# A minibinder against an OsmC family peroxiredoxin

The target is a bacterial peroxiredoxin of the OsmC family, enzymes that reduce peroxides. Its site is mostly helical, with small nonpolar side chains bordered by charged ones.

Target sequence: MSHISTVRYTGNLHNDLTHLQSGDTISTDAPTDNNGKGEAFSPTDLLATSLAACALTIMGMKADDLSVGLAGARAEVGKEMAANPRRVAKVTVDFYLNADLDERSRAVLEAAAHTCPVAKSLSADLVQEFVFHYE

Starting 76-residue binder: MTLMERFRAMSPEERKAFMDSLSEDEATDAFMAMMDEYLEEIKGKSEEEQKELDEVLLDFTELFPDMLERKRAAAG

Predicted starting complex, target first:
């Protein structure tokens, strides 16, 4: 089994992450409300944001199957933390999709969002809330 | 018999019971199968036949998020 990434702790609650196949890098900071600098995504910000990215990716695959365009779709991600233990309690994803999508396409894309691998991998206690806007 | 054919033949109560019987993994597999079968069946169909197939697919996809929400709530 090959590794997918490396993570290096650089001090001051900061990490550098490298995606090995592509060479792409990201950084993480602890959030300011947890003694961090807040100059990059926190690890739990990445977790929450990955749900939206995963959902949009699956929706894109279904849009291609339906021969409809999804390019330009966007999402806004909210995260709520719980205590005891500190954990992500809720992720809200607001999707903004083209109003020209017909009824069938809307239903398929909304269902598809719920099937993404990240959604299936998250804790059952973590509330996932998807809201779809057509503009 | 395809999943689309089975689902089409079910009453509304049977469709809900069928969906409720699925695990999350089975529900994902069912969605993927319904999509594949829909895309194949829609080829060469009249407008009336396409409309009927669309209605079956709509019912499945409308039940799908509700079923997942209920299963996730029960697990929490």
């Amino acid at each position: 089994m090959s590794h997918i990434s490396t993570v290096r702790y650089t001090g001051n609650l900061h990490n550098d992450l490298t995606h090995l196949q592509s060479g792409d890098t990201i950084s993480t900071d602890a959030p300011t409300d947890n003694n961090g600098k807040g100059e990059a995504f926190s690890p739990t910000d990445l977790l929450a944001t990955s749900l939206a990215a995963c959902a949009l990716t699956i929706m894109g695959m279904k849009a291609d199957d339906l021969s409809v365009g999804l390019a330009g779709a966007r999402a806004e991600v909210g995260k709520e933390m719980a205590a005891n233990p500190r954990r992500v309690a809720k992720v809200t994803v607001d999707f903004y999709l083209n109003a020209d999508l017909d009824e069938r396409s809307r239903a398929v894309l909304e269902a598809a969002a719920h099937t993404c691998p990240v959604a299936k991998s998250l804790s059952a206690d973590l509330v996932q809330e998807f809201v779809f806007h057509y503009e | 018999m395809t999943l689309m054919e089975r689902f089409r033949a079910m009453s509304p109560e049977e469709r809900k019971a069928f969906m409720d019987s699925l695990s999350e993994d089975e529900a994902t597999d069912a969605f993927m199968a319904m999509m594949d079968e829909y895309l194949e069946e829609i080829k060469g169909k009249s407008e009336e036949e396409q409309k009927e197939l669309d209605e079956v697919l709509l019912d499945f996809t409308e039940l799908f998020p509700d079923m997942l929400e209920r299963k996730r709530a029960a697990a929490g």

The binder meets the site with its helices 3 and 4. All structures and effects here are model predictions, untested by experiment. Each mutant is built on the best design so far and compared with it.

## The central patch and Arg104

Binder Thr61, in helix 4, rests on target Ala107, Val108 and Ala111. What does p.Thr61Ser do? The mutant is expected to be a stronger binder, and the swap is kept. Serine holds Ala107 and Val108 but leaves Ala111, while binder Met32 reaches target Thr115 and binder Arg72 loses its hydrogen bond to the target's His114 backbone. Shedding a methyl group may let the helix settle more comfortably.

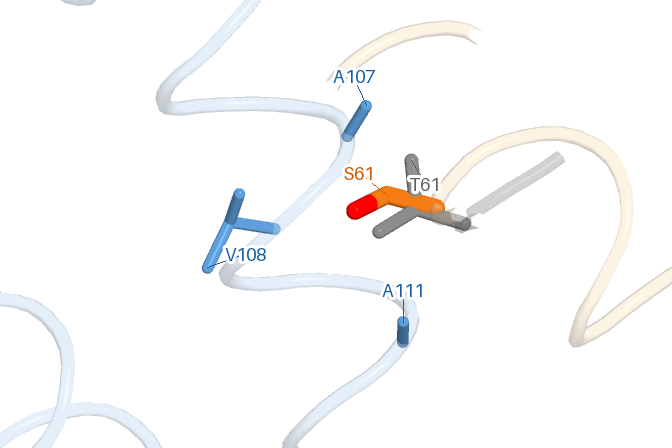
The p.Thr61Ser swap near Ala107, Val108 and Ala111, with the old side chain gray, the new one orange and target residues blue. Only one of the repeated predictions is pictured each time, with dashes for its possible hydrogen bonds; the text follows the consensus of the predictions, so the two can differ.

In helix 3, binder Phe31 covers target Ala111, Ala112 and Thr115; in helix 4, Glu62 lies near the like-charged target Glu103. How does p.Phe31Val fare together with p.Glu62Gln? It scores far below the best design so far. No reliable binding arrangement emerges. Losing the ring is a plausible cause, though the swaps cannot be separated.

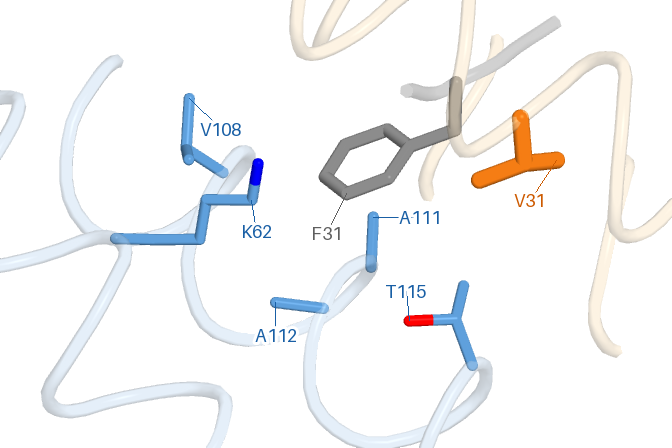
The p.Phe31Val swap beside target Ala111, Ala112 and Thr115.

What if that ring over the target's alanines is replaced alone, by p.Phe31Pro? This is predicted to destabilize the complex greatly. Proline touches only Thr115, and the binder shifts. The patch probably needs broad nonpolar cover, and proline may also distort helix 3.

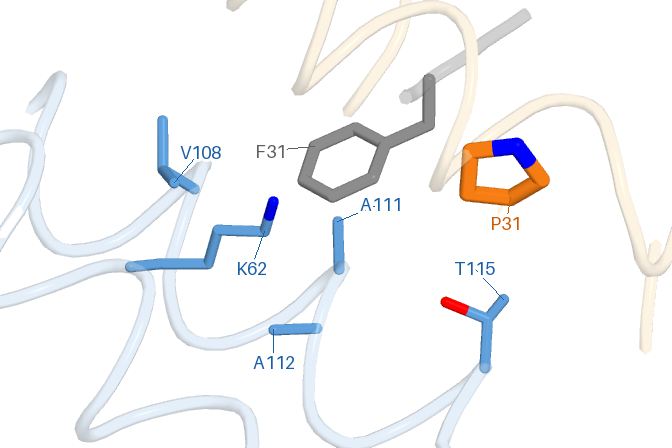
The p.Phe31Pro swap beside target Ala111, Ala112 and Thr115.

Binder Asp54, in helix 4, lies against target Arg104 and forms a salt bridge with it. What follows from p.Asp54Glu, which keeps the charge? A much weaker binder is expected. The model finds no dependable placement for it, suggesting that side-chain length matters here as well as charge.

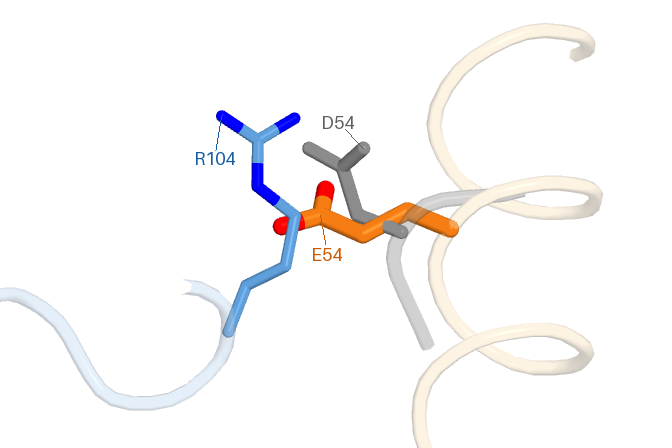
The p.Asp54Glu swap beside target Arg104.

Binder Pro65 sits within helix 4, against target His114. How does p.Pro65Leu compare? It scores far above the best design so far and is carried forward. Leucine lies on target Glu110 and Ala111, and binder Arg72 now hydrogen-bonds to His114. Leucine probably adds nonpolar cover while restoring the backbone hydrogen bond that proline cannot donate.

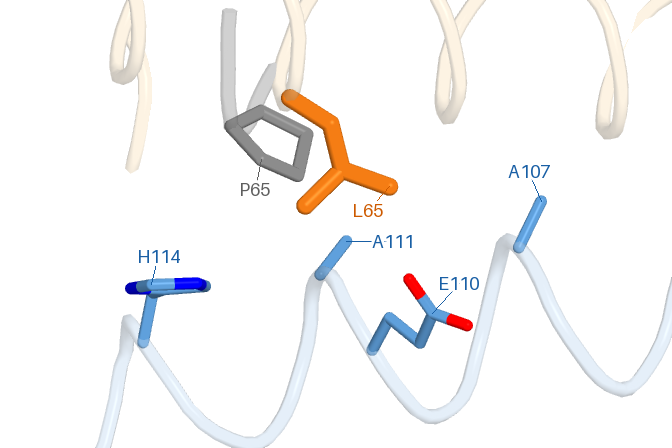
The p.Pro65Leu swap among target Ala107, Glu110, Ala111 and His114.

## The rim and the flanks of the patch

Binder Met4, in helix 1, has no lasting target contact, while Thr28, in helix 3, leans on target Thr115. What comes of p.Met4Leu with p.Thr28Ser? The mutant scores about level and is set aside. Leu4 stays clear, and Ser28 only grazes target Thr115 and Lys120, so the threonine's contact seems dispensable.

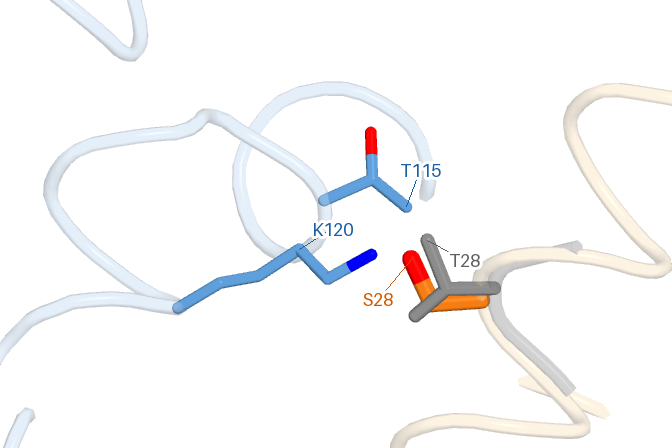
The p.Thr28Ser swap near target Thr115 and Lys120.

In helix 4, binder Glu62 neighbors target Glu103, and Leu68 rests on target His114. Do p.Glu62Asp and p.Leu68Met change anything? Predicted stability is essentially unchanged, and neither is kept. Asp62 just brushes target Ala107, while Met68 stays on His114, apparently an adequate stand-in for leucine.

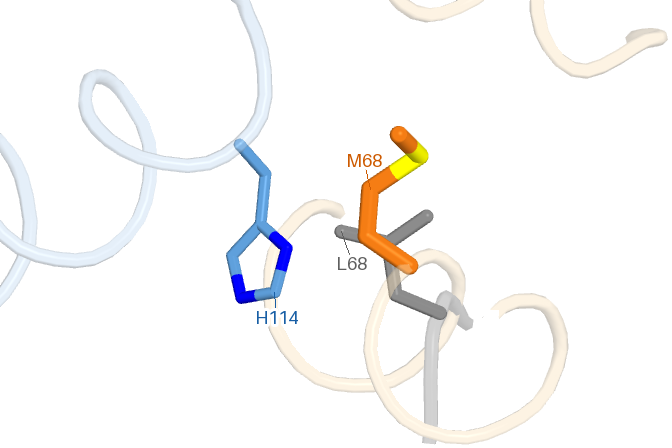
The p.Leu68Met swap beside target His114.

Binder Leu57, also in helix 4, contacts target Val108. What happens with p.Leu57Phe? The swap is predicted to destabilize the complex severely. Phenylalanine still meets Val108, but the binder moves, and its Phe31 and Asp54 lose their packing on target Ala112 and Arg104, respectively. The ring is probably too bulky for this space.

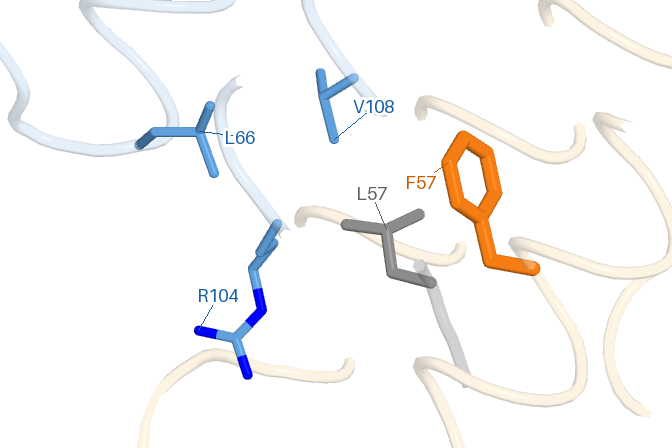
The p.Leu57Phe swap among target Leu66, Arg104 and Val108.

Binder Asp25, in helix 3, makes a salt bridge with target Lys120, and Phe64, in helix 4, covers target Ala111 and Thr115. Where do p.Asp25Glu and p.Phe64Tyr leave the design? It is expected to be a weaker binder. Tyr64 keeps the ring's contacts, but Glu25 has no steady partner. Either the lost bridge or a hydroxyl at a largely nonpolar patch could be responsible.

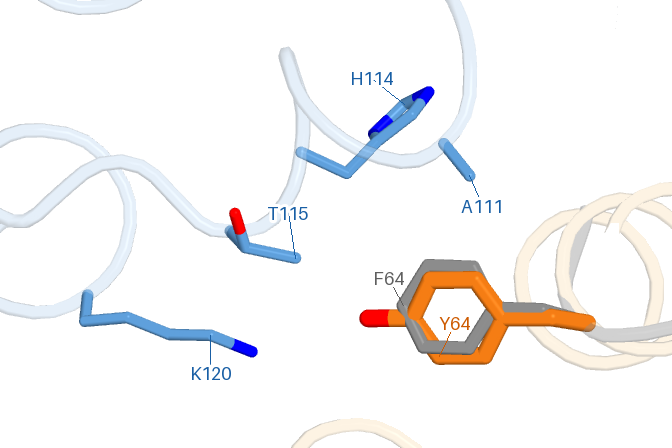
The p.Phe64Tyr swap near target Ala111, His114 and Thr115.

Binder Glu47, in helix 4, has no regular contact with the target. Does reversing its charge with p.Glu47Lys matter? The mutant scores about the same and is dropped. Lysine finds no partner either, which likely explains the indifference.

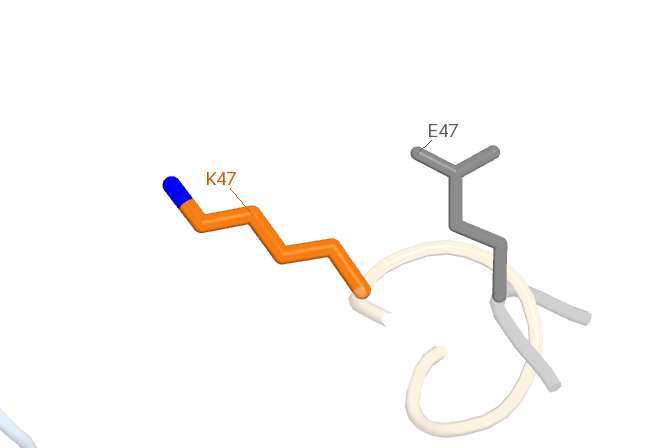
The p.Glu47Lys swap, with no target residue close enough to draw.

Return to binder Thr28, against target Thr115. What does p.Thr28Ser do alone? No real change in stability is predicted, so threonine stays. Serine hydrogen-bonds to target Lys120, whose salt bridge passes from binder Asp25 to Asp29. This rim seems to accept alternative polar arrangements.

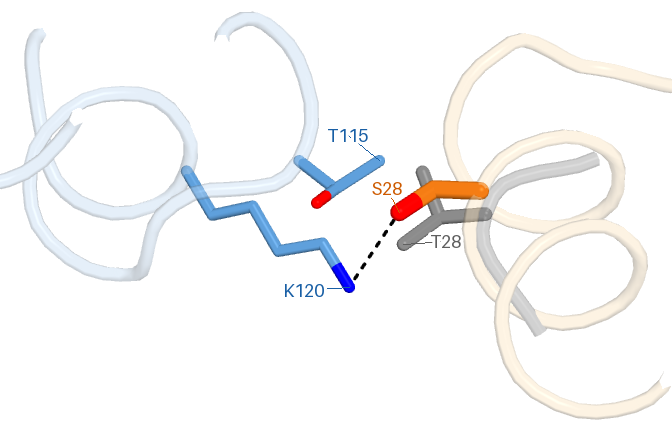
The p.Thr28Ser swap beside target Thr115 and Lys120.

## Toward target Lys62, Asp65 and Arg104

Binder Leu39, in helix 3, rests on target Asp65, and Leu57 on target Val108. How do p.Leu39Phe and p.Leu57Met fare together? The pair scores below the best design so far. Phe39 adds contact with target Leu66, but Met57 hardly reaches Val108. Looser packing there may be the cost, though neither swap is isolated.

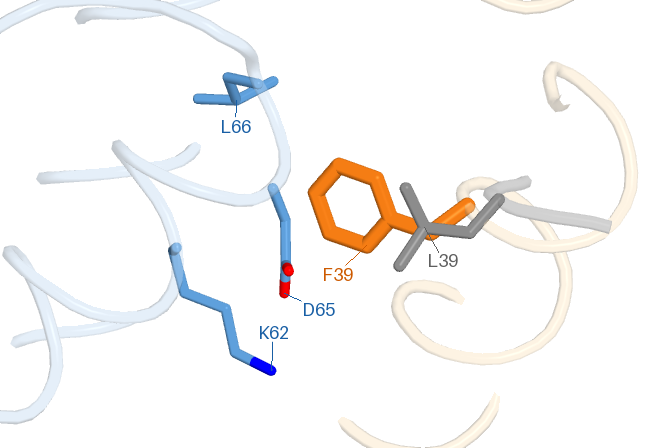
The p.Leu39Phe swap near target Lys62, Asp65 and Leu66.

Consider again binder Asp54 and its salt bridge to target Arg104. What is the effect of p.Asp54Tyr? This mutant is expected to be a far weaker binder. Tyrosine lies on target Arg104 and Val108 and hydrogen-bonds to the arginine's backbone, but the bridge is gone, as is binder Tyr38's hydrogen bond to Arg104. With the glutamate result, this suggests a need for a short acidic side chain.

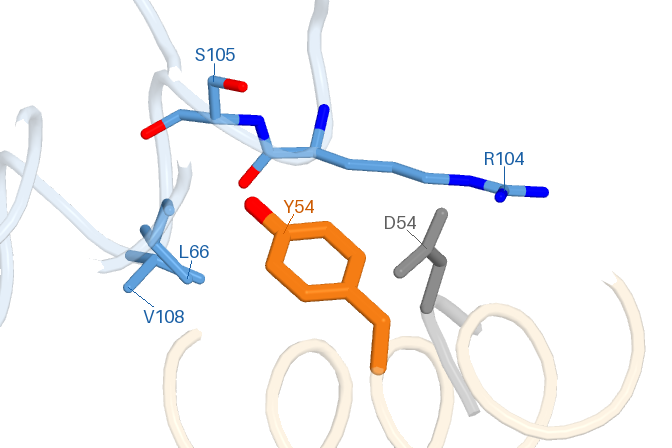
The p.Asp54Tyr swap among target Leu66, Arg104 and Val108.

Nonpolar binder Leu39 faces the charged target Asp65. What does the polar swap p.Leu39Asn bring? It scores roughly even and is not retained. Asparagine keeps the contact and adds a hydrogen bond to Asp65, which may merely replace bonds to water.

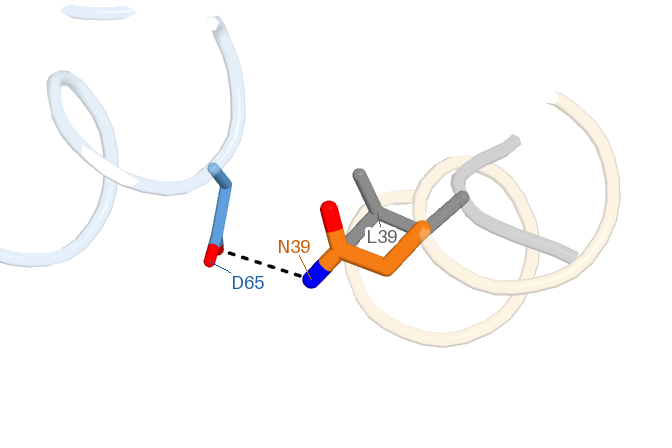
The p.Leu39Asn swap beside target Asp65.

Binder Met32, in helix 3, touches target Thr115. Does p.Met32Leu make a difference? Predicted stability hardly moves, and methionine remains. Leucine only skims target Lys62 and Thr115, while binder Phe31 gains target Val108, perhaps in compensation.

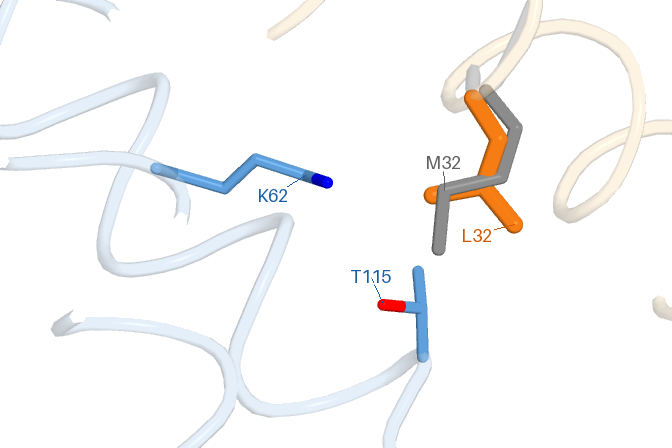
The p.Met32Leu swap near target Lys62 and Thr115.

Binder Leu39 lies on target Asp65, while Gly76, in the terminal loop, has no stable contact. What about p.Leu39Val with p.Gly76Gln? The pair is predicted to stabilize the complex, and both are kept. Val39 stays on Asp65 and Gln76 brushes target Val127; binder Phe31 gains target Val108, and binder Met35 gains Asp65. A smaller residue at 39 may let helix 3 sit closer, but neither swap can claim the credit alone.

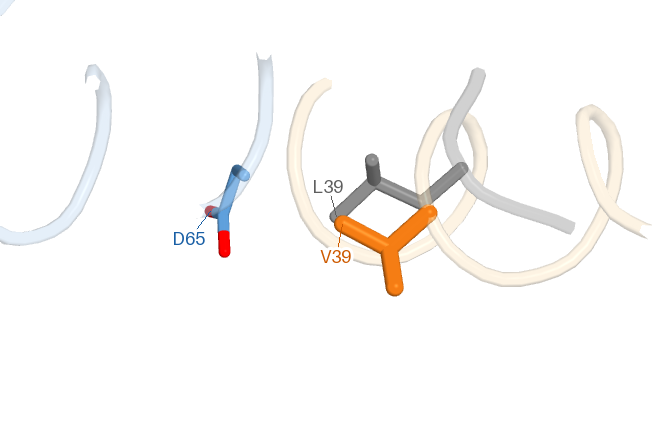
The p.Leu39Val swap beside target Asp65.

## Along helix 4

Binder Glu47 still lacks a target partner. How does p.Glu47Lys behave in this new background? It again scores about level and is left out. The lysine likewise makes no steady contact.

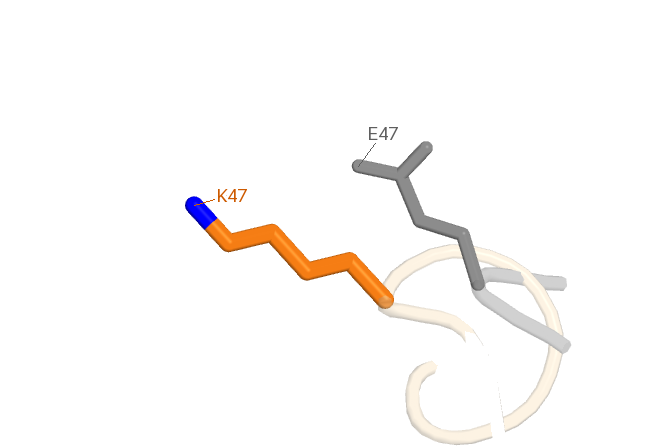
The p.Glu47Lys swap, with no target residue within drawing range.

Next door, binder Glu48 also stays off the target. What does p.Glu48Lys do? Binding is expected to be much the same, so glutamate stays. Lys48 engages nothing on the target, and charge here seems unimportant.

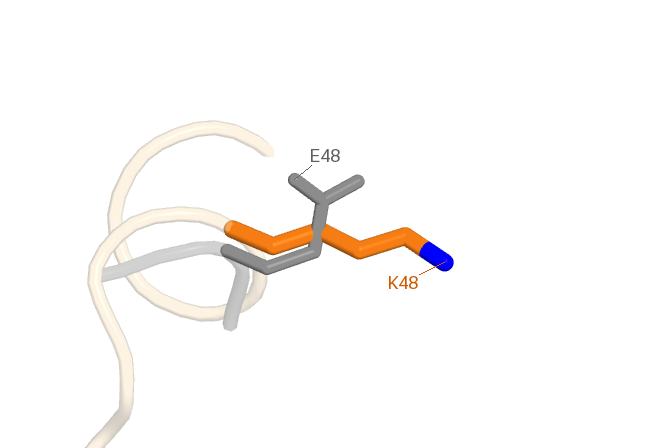
The p.Glu48Lys swap, with no target residue near enough to show.

Binder Ser61 sits on target Ala107 and Val108. How does p.Ser61Val compare? The mutant is expected to be a weaker binder and is discarded. Valine touches the same residues, so its contacts do not explain the drop. Both valine and threonine branch next to the backbone and trail serine, which suggests that space is tight.

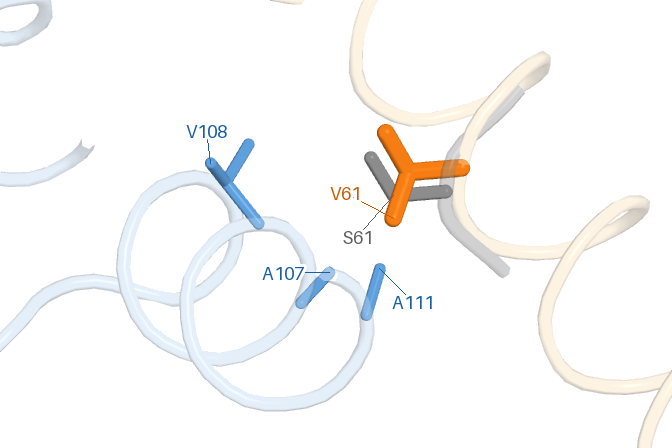
The p.Ser61Val swap near target Ala107, Val108 and Ala111.

## What the target wants

The best design overall carries p.Leu39Val, p.Thr61Ser, p.Pro65Leu and p.Gly76Gln. It scores far above the start, with a confidently predicted interface.

Final sequence: MTLMERFRAMSPEERKAFMDSLSEDEATDAFMAMMDEYVEEIKGKSEEEQKELDEVLLDFSELFLDMLERKRAAAQ

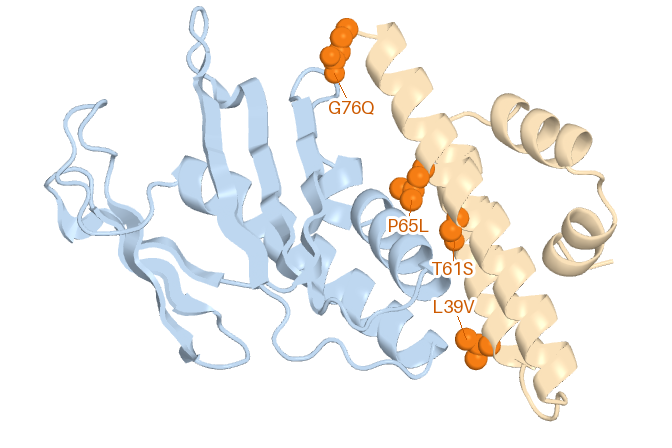
The final complex, with the target pale blue, the binder pale orange and side chains that differ from the start as orange spheres.

The predictions favor nonpolar cover over the target's patch from Ala107 to Thr115. Binder Phe31 and Phe64 supply rings, Leu57 fits against target Val108, and leucine does much better than proline at binder position 65. Binder position 61 appears to need a small, unbranched side chain such as serine.

Around this patch, the predictions favor a short acid, binder Asp54, on target Arg104, alongside a hydrogen bond from binder Tyr38. Binder Asp25 pairs with target Lys120, and binder Leu68 and Arg72 meet target His114. Binder positions 28, 32 and 39 tolerate modest changes, while charge at 47 and 48 makes little difference.

The modelled results argue against proline at binder positions 31 and 65, a ring at 57, branching at 61, and a longer or aromatic replacement for Asp54.